# Shaping a nanobody against a PatA-like N-terminal domain

An aspartate near the end of a helix lay in the middle of the binding site, its negative charge facing two nanobody arginines. The target was a PatA-like N-terminal domain-containing protein from Deferribacter.

Target sequence: MVRKVEHYWKSRSYIYLLRDGEKILNATGNVISRIGDIAVRKGYITENQLRKALEIQQKAPFIRLGEILVEQGFINERQLEEIINEQIKEALQLIDNWEYCNYEEKIL

Starting nanobody: DVQLQASGGGSVQAGGSLRLSCVASQNISTNGIMGWYRQVPGSQRERVALIYGGFIIRAGSVEGRFTISRDNAKNSIYLQMNNLKPEDSAVYYCRAGISRSYWGQGTQVTVSS

Computed backbone of the complex, before any changes:
């Protein structure tokens, strides 16, 4: 399986899709809802739990917020997968709404 | 350039089914995000369904009734439309694109009461 990063951008907005073969593993970008915000919206965590996780991340900024949420027991792996899938779906809709954007990819 | 050929439209009574097909001239995986849109005269095109990277997105109004699928061997995507309603009547377009959108010719779907 070949991993690659697909980079989509238009003006100041950007989205990255991490691919493994034909599968999308995650989506990041400045126009995509943050993991913490989705977790609160879905009722998986409280605002206080999000604040605590962000404080932990501030002390260890190389650890992803989703990993902290799971390690702290605030969400489980299945809930994290659901949040990541929501981010991916949001990203695809946003890219589709652009109809035209810049694109490049890098094979890892 | 990608050429898209849509077909399968027609007239049916409410409650009926139709299956739309869209054949791409090149491999679907290199065409990026693919999907179906529909338009009635005087309105903007609306997104009906998308498929890419193992993910499917459908408009709320068609959830549970329409299914998008992809067949890479045939360079095709499909839209299975079940339990059709008069408000589903429109010209249906397929779309594919990465940095640039390619559109198929429309196929008319007409659902009578």
């Amino acid at each position: 399986m070949v991993r690659k990063v697909e980079h989509y951008w238009k003006s100041r907005s950007y989205i990255y899709l991490l691919r493994d073969g034909e599968k999308i593993l995650n989506a990041t970008g400045n126009v995509i809802s943050r993991i913490g915000d989705i977790a609160v919206r879905k009722g998986y965590i409280t605002e206080n739990q999000l604040r605590k996780a962000l404080e932990i991340q501030q002390k260890a900024p190389f650890i992803r917020l989703g990993e902290i949420l799971v390690e702290q027991g605030f969400i489980n792996e299945r809930q994290l997968e659901e949040i990541i899938n929501e981010q991916i779906k949001e990203a695809l809709q946003l890219i589709d709404n652009w109809e035209y954007c810049n694109y490049e990819e890098k094979i890892l | 350039d990608v050429q898209l050929q849509a077909s399968g439209g027609g007239s049916v009574q409410a409650g009926g089914s139709l299956r739309l097909s869209c054949v791409a001239s090149q491999n679907i995986s290199t065409n990026g995000i693919m999907g179906w849109y529909r338009q009635v005269p005087g309105s903007q095109r609306e997104r009906v369904a998308l498929i890419y990277g193992g993910f499917i997105i459908r408009a709320g109004s068609v959830e549970g009734r329409f299914t998008i699928s992809r067949d890479n061997a045939k360079n095709s995507i499909y839209l299975q439309m079940n339990n059709l309603k008069p408000e589903d009547s429109a010209v249906y377009y397929c779309r594919a694109g990465i940095s640039r959108s390619y559109w198929g010719q429309g196929t008319q779907v007409t659902v009578s009461s």

Every structure and binding effect described here was computed, not measured. Residues were numbered sequentially along each chain, without an antibody numbering scheme. Each round altered the best binder so far, called the reference, and was judged against it.

## Round 1

Three substitutions came together: I to G at position 33 in CDR1, and G to T at position 53 and G to Y at position 54 in CDR2. Binder I33 had rested on target L92 and I95, G53 had shared a backbone hydrogen bond with target I24, and G54 had grazed target E22.

The variant ranked far lower. No reliable binding pose emerged, and no single substitution could be blamed.

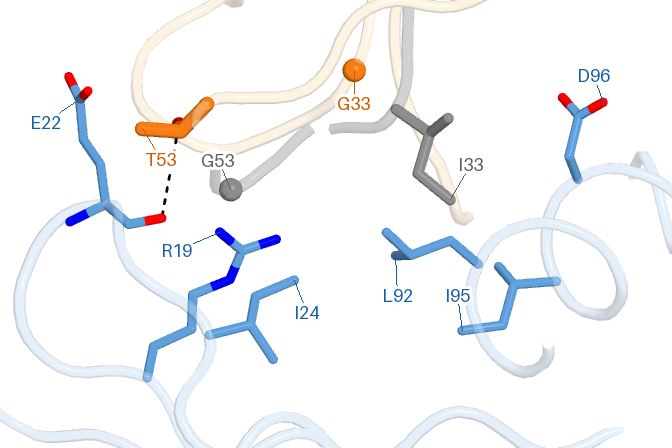
G to T at position 53 and I to G at position 33 near target I24, L92 and I95, with old side chains gray, new ones orange and target residues blue. Here and below, any dashes link polar atoms that lie close in one sampled model; some don't hold up in repeat predictions, and the text doesn't count them.

## Round 2

L to E at position 50 replaced a CDR2 leucine lying against the target's central aspartate, D96. This was predicted to impair binding severely. The pose was uncertain, but repulsion between two carboxylates offered a likely reason.

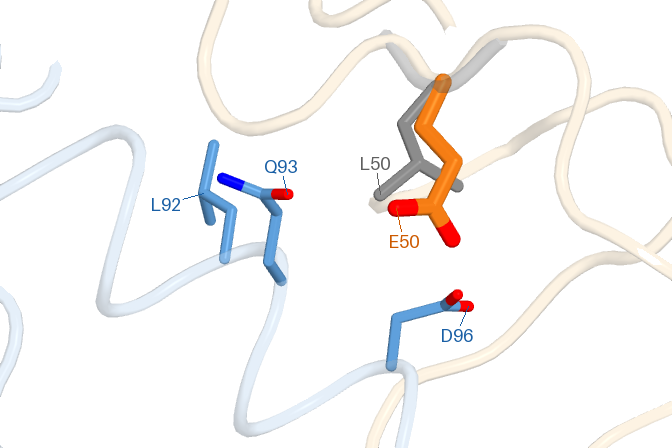
L to E at position 50, overlaid on the reference pose near target D96.

## Round 3

This round combined G to I at position 53, F to W at position 55 and S to N at position 101. Binder G53 had bonded to target I24, F55 had nestled among target I24, N85, I88 and K89, and S101 in CDR3 had bonded to target E99.

The design ranked much lower. W55 added target L92 and N101 kept a backbone bond to target E99, but I53 traded its backbone bond for contact with target R19 and E22. Crowding in CDR2 may have contributed.

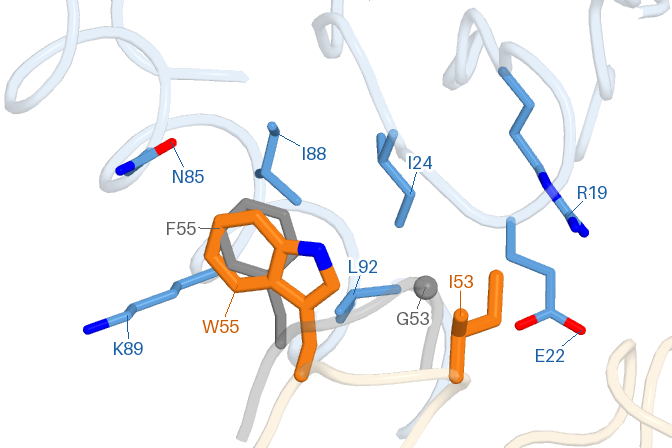
F to W at position 55 and G to I at position 53, with target R19, E22, I24 and L92.

## Round 4

I to F at position 57 enlarged a CDR2 side chain that touched K89 and Q93 on the target helix. Predicted binding diminished sharply, and the binder could not be placed with confidence. The ring was perhaps too bulky.

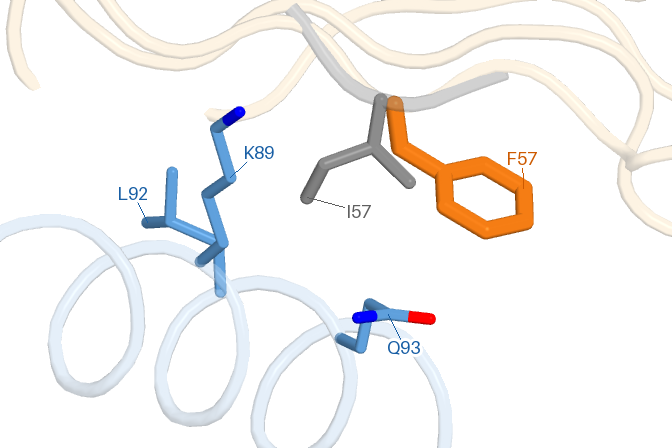
I to F at position 57, superimposed on the reference pose beside target K89, L92 and Q93.

## Round 5

I to H at position 98 changed a CDR3 residue resting on target Y103. The variant ranked higher and became the reference. Histidine kept that contact and added a hydrogen bond to target Y8, suggesting that a small polar ring suited this pair of tyrosines.

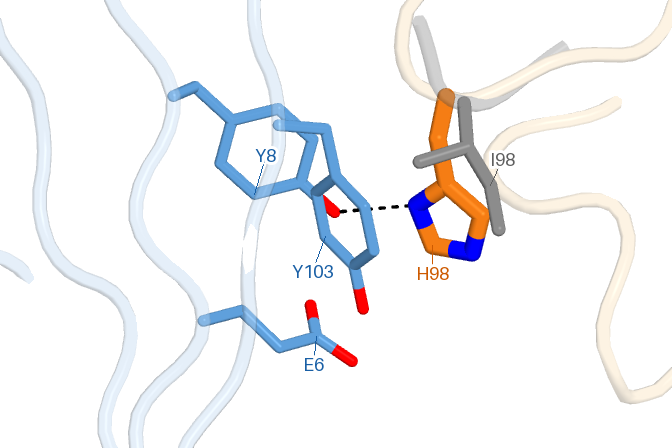
I to H at position 98, with target E6, Y8 and Y103.

## Round 6

The substitutions were Y to K at position 52, G to K at position 53 and H to I at position 98. Binder Y52 had hydrogen-bonded to target E6 and R19 while touching I24 and L92; G53 and H98 had bonded to target I24 and Y8, respectively.

The combination ranked far lower and lacked a dependable pose. Besides undoing round 5, it may have brought unfavorable positive charge toward target R19.

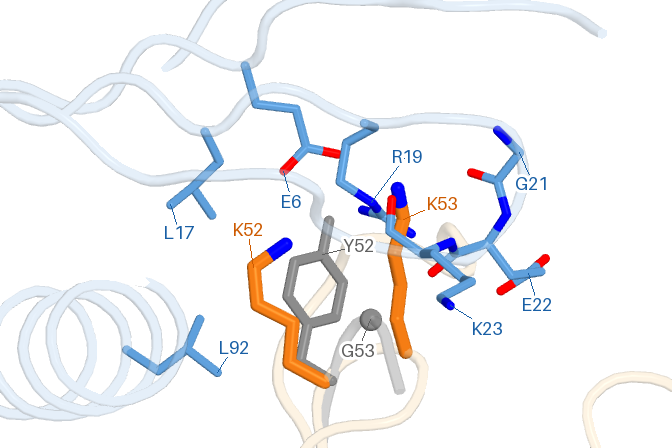
Y to K at position 52 and G to K at position 53, overlaid on the reference pose near target E6, R19 and E22.

## Round 7

G to S at position 53 gave a small side chain to the glycine bonded to target I24. It was predicted to diminish binding. Serine hydrogen-bonded to target R19, but the backbone bond disappeared and binder Y52 lost packing against target E6 and R19. Even a small side chain seemed to unsettle this turn.

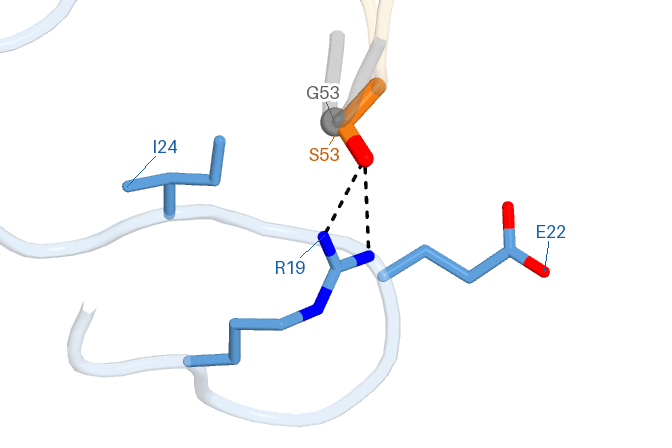
G to S at position 53, with target R19, E22 and I24.

## Round 8

H to Y at position 98 enlarged the ring that bonded to target Y8 and touched Y103. The design ranked lower. Tyrosine contacted both without the hydrogen bond, and binder G53 lost its bond to target I24. The larger ring may have shifted the binder.

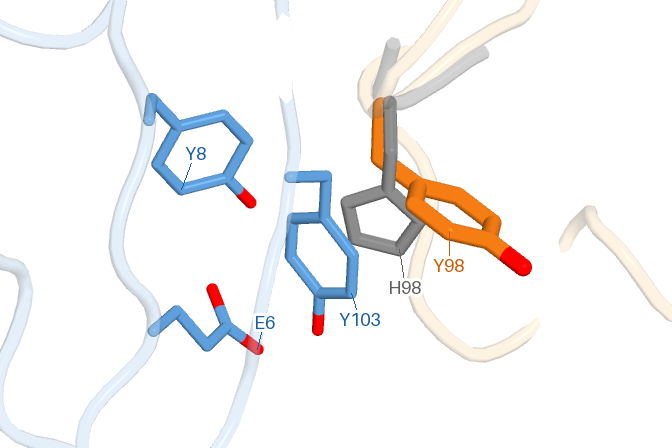
H to Y at position 98, beside target Y8 and Y103.

## Round 9

R to H at position 95 replaced a CDR3 arginine that formed a salt bridge with target D96 and hydrogen-bonded to its backbone. Predicted binding was greatly impaired, with no trustworthy pose. Histidine, shorter and mostly neutral, probably could not supply those interactions.

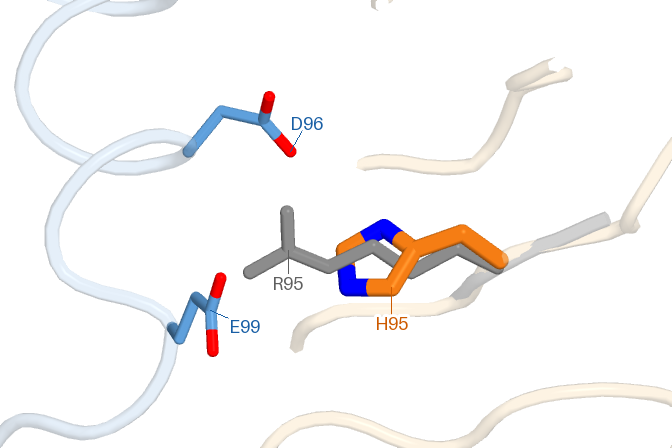
R to H at position 95, laid onto the reference pose near target D96 and E99.

## Round 10

I to F at position 33, Y to W at position 52 and G to Y at position 54 came together. Binder I33 had touched target L92 and I95, Y52 had bonded to target E6 and R19, and G54 had brushed target E22.

The variant ranked lower. Y54 reached target E22 and K23, but W52 lay against target L92 and I95 without the tyrosine's hydrogen bonds, and F33 only skimmed target D96. The new packing apparently did not repay the losses.

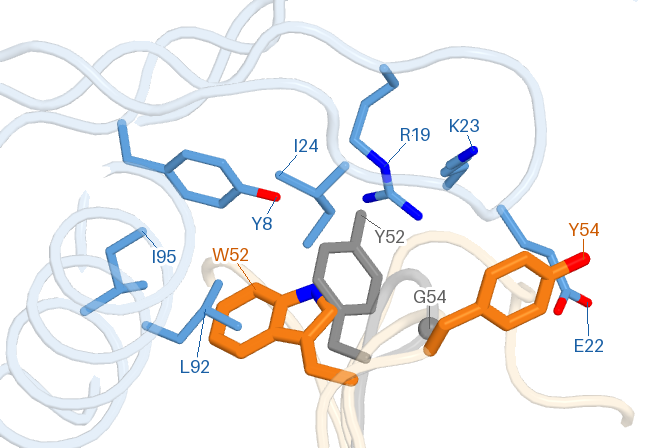
Y to W at position 52 and G to Y at position 54, with target E22, K23, L92 and I95.

## Round 11

I to P at position 57 removed the isoleucine that, in this reference, touched target K89, L92 and Q93. The design ranked far lower, and its pose was unresolved. Proline may have distorted the backbone while covering less of the helix.

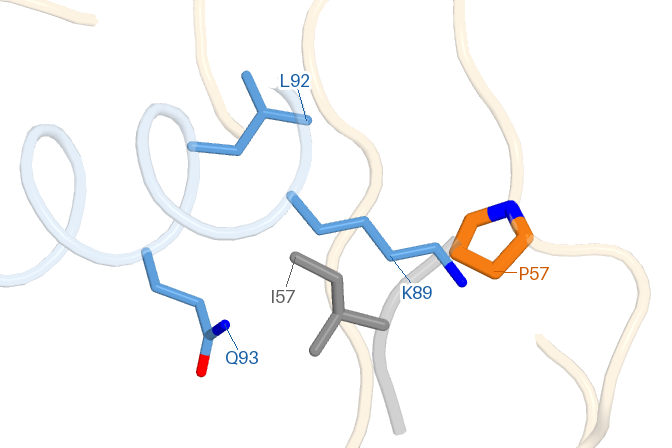
I to P at position 57, overlaid on the reference pose beside target K89, L92 and Q93.

## Round 12

This round joined G to I at position 53, G to K at position 97 and H to G at position 98. Binder G53 had bonded to target I24 and H98 to target Y8, while G97 in CDR3 had no consistent partner.

Together they were predicted to impair binding. K97 reached target I95 and W98, but I53 lacked the backbone bond and G98 gave up target Y8 and Y103. Either loss could have mattered.

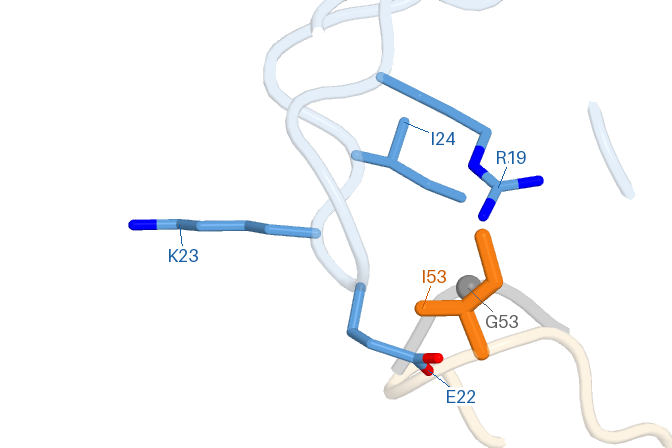
G to I at position 53, with target R19, E22 and I24.

## Round 13

I to Q at position 57 put a polar side chain where isoleucine met target K89, L92 and Q93. It ranked much lower, without a reliable pose. With phenylalanine and proline also disfavored, the position seemed to need compact aliphatic packing on an undistorted backbone.

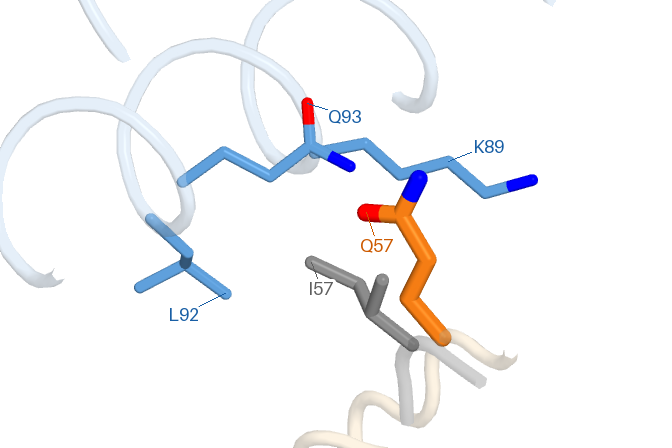
I to Q at position 57, near target K89, L92 and Q93.

## Round 14

CDR3 received G to K at position 97, S to R at position 99 and S to P at position 101. Binder G97 had lacked a steady contact, while S99 and S101 had paired with the backbones of target C101 and E99.

The set was predicted to boost binding and became the reference. K97 hydrogen-bonded to the backbones of target I95 and W98, plausibly favored by free carbonyls at the helix end. R99 kept the backbone pairing and added packing and a hydrogen bond with target Y103. These gains apparently outweighed the hydrogen bonds lost at binder positions 98 and 101, though no substitution was tested alone.

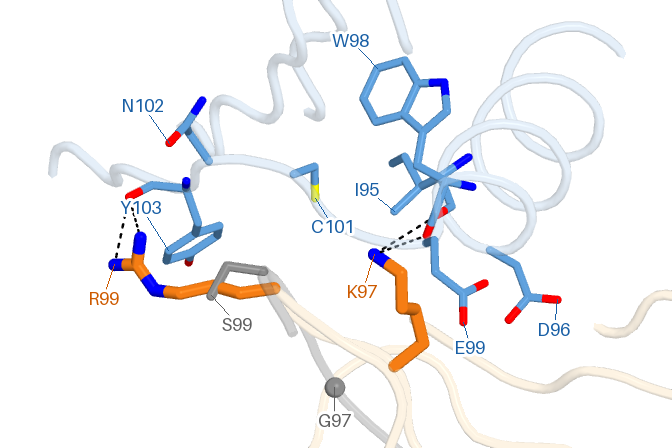
S to R at position 99 and G to K at position 97, with target I95, W98, C101 and Y103.

## Round 15

R to T at position 99 shortened the residue engaging target C101 and Y103. The variant ranked about the same, so arginine stayed. Threonine touched both and preserved the backbone bond to target C101, suggesting that arginine's length and charge were dispensable.

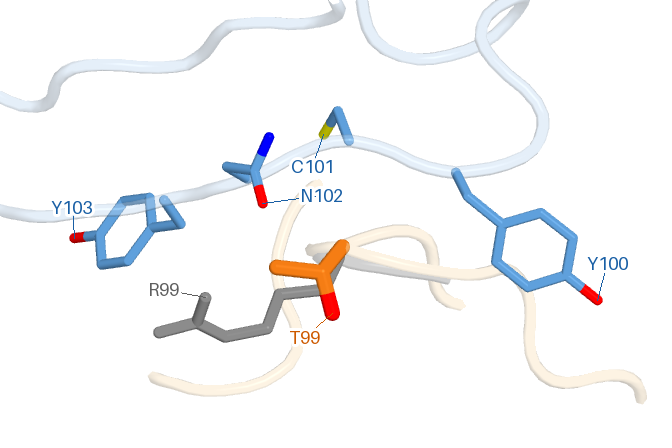
R to T at position 99, beside target C101 and Y103.

## Round 16

F to L at position 55 removed the ring seated among target I24, N85, I88 and K89. Predicted binding diminished. Leucine touched only target I88 and L92, and the binder lost hydrogen bonds to target I24 and E22. Phenylalanine probably bridged strand and helix better.

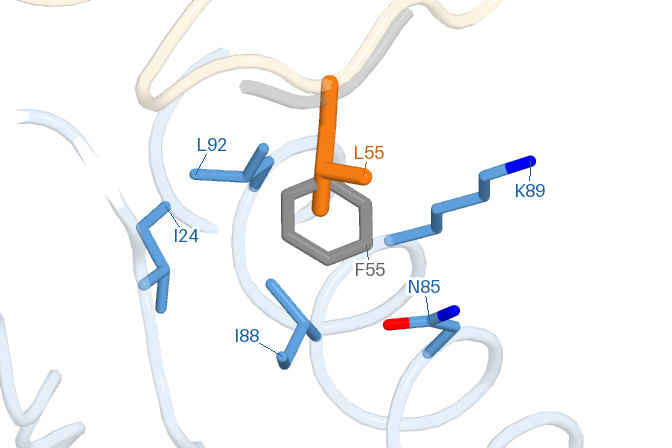
F to L at position 55, with target I24, N85, I88, K89 and L92.

## Round 17

K to I at position 97 replaced the lysine bonded to the backbones of target I95 and W98. The design ranked far lower. Isoleucine touched target I95 and D96 without those bonds, while binder H98 lost target Y103 and R99 lost its bond to target C101. The lysine's amino group had likely anchored the loop.

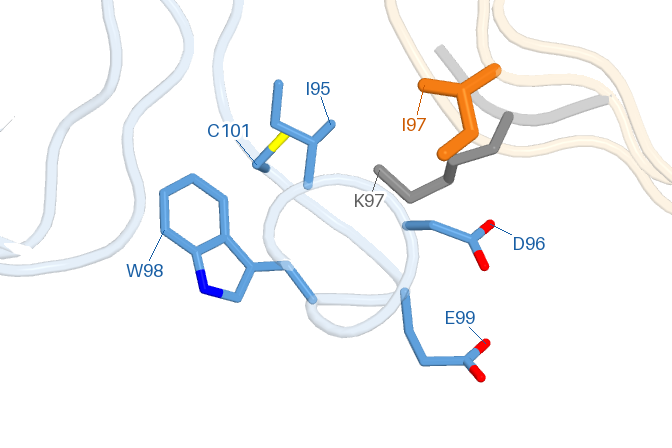
K to I at position 97, near target I95, D96 and W98.

## Round 18

G to A at position 54 added a methyl group where glycine had grazed target E22. This was predicted to improve binding and was kept. Alanine lay against target E22 and formed a backbone hydrogen bond with it, although binder G53 and Y52 lost their bonds to target I24 and R19. The turn seemed to settle into a better fit, with Y52 now reaching target L17.

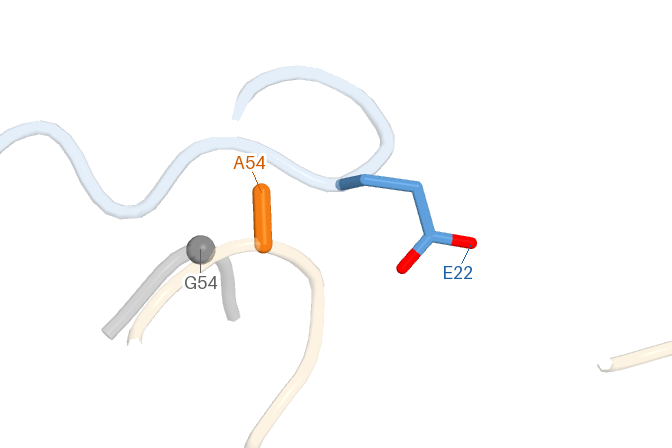
G to A at position 54, beside target E22.

## What the predictions favored

The best design came from round 18 and ranked far higher than the start, with a confidently predicted interface. It carried A54, K97, H98, R99 and P101.

Final nanobody: DVQLQASGGGSVQAGGSLRLSCVASQNISTNGIMGWYRQVPGSQRERVALIYGAFIIRAGSVEGRFTISRDNAKNSIYLQMNNLKPEDSAVYYCRAKHRRPYWGQGTQVTVSS

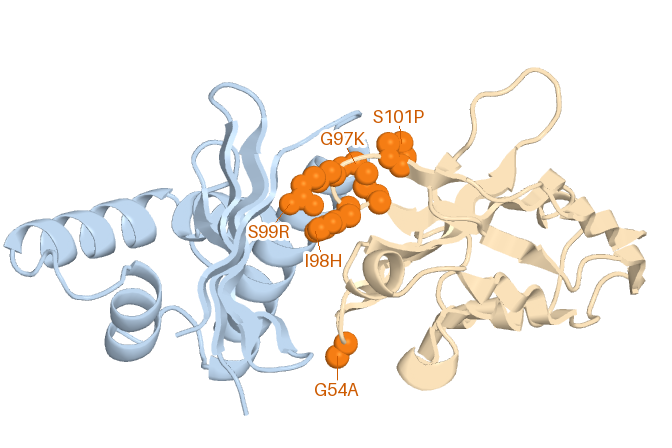
The final complex, with the target pale blue, the binder pale orange and side chains that differ from the start as orange spheres.

Around target D96, the predictions favored positive charge from binder R95 and an uncharged L50, alongside the untested framework contacts Y37 and R47. Along the target helix, they preferred binder F55 and I57, hydrophobic side chains of closely fitting shape. Against the target strands, the best arrangement kept the hydrogen-bonding ring of binder Y52, followed by glycine at 53 and alanine at 54. In CDR3, it used lysine at 97 to reach the target backbone and a small polar ring at 98, while position 99 accepted arginine or threonine.

The predictions argued against an acid at binder position 50, a side chain at 53, leucine at 55, an aromatic, polar or proline residue at 57, histidine at 95 and isoleucine at 97.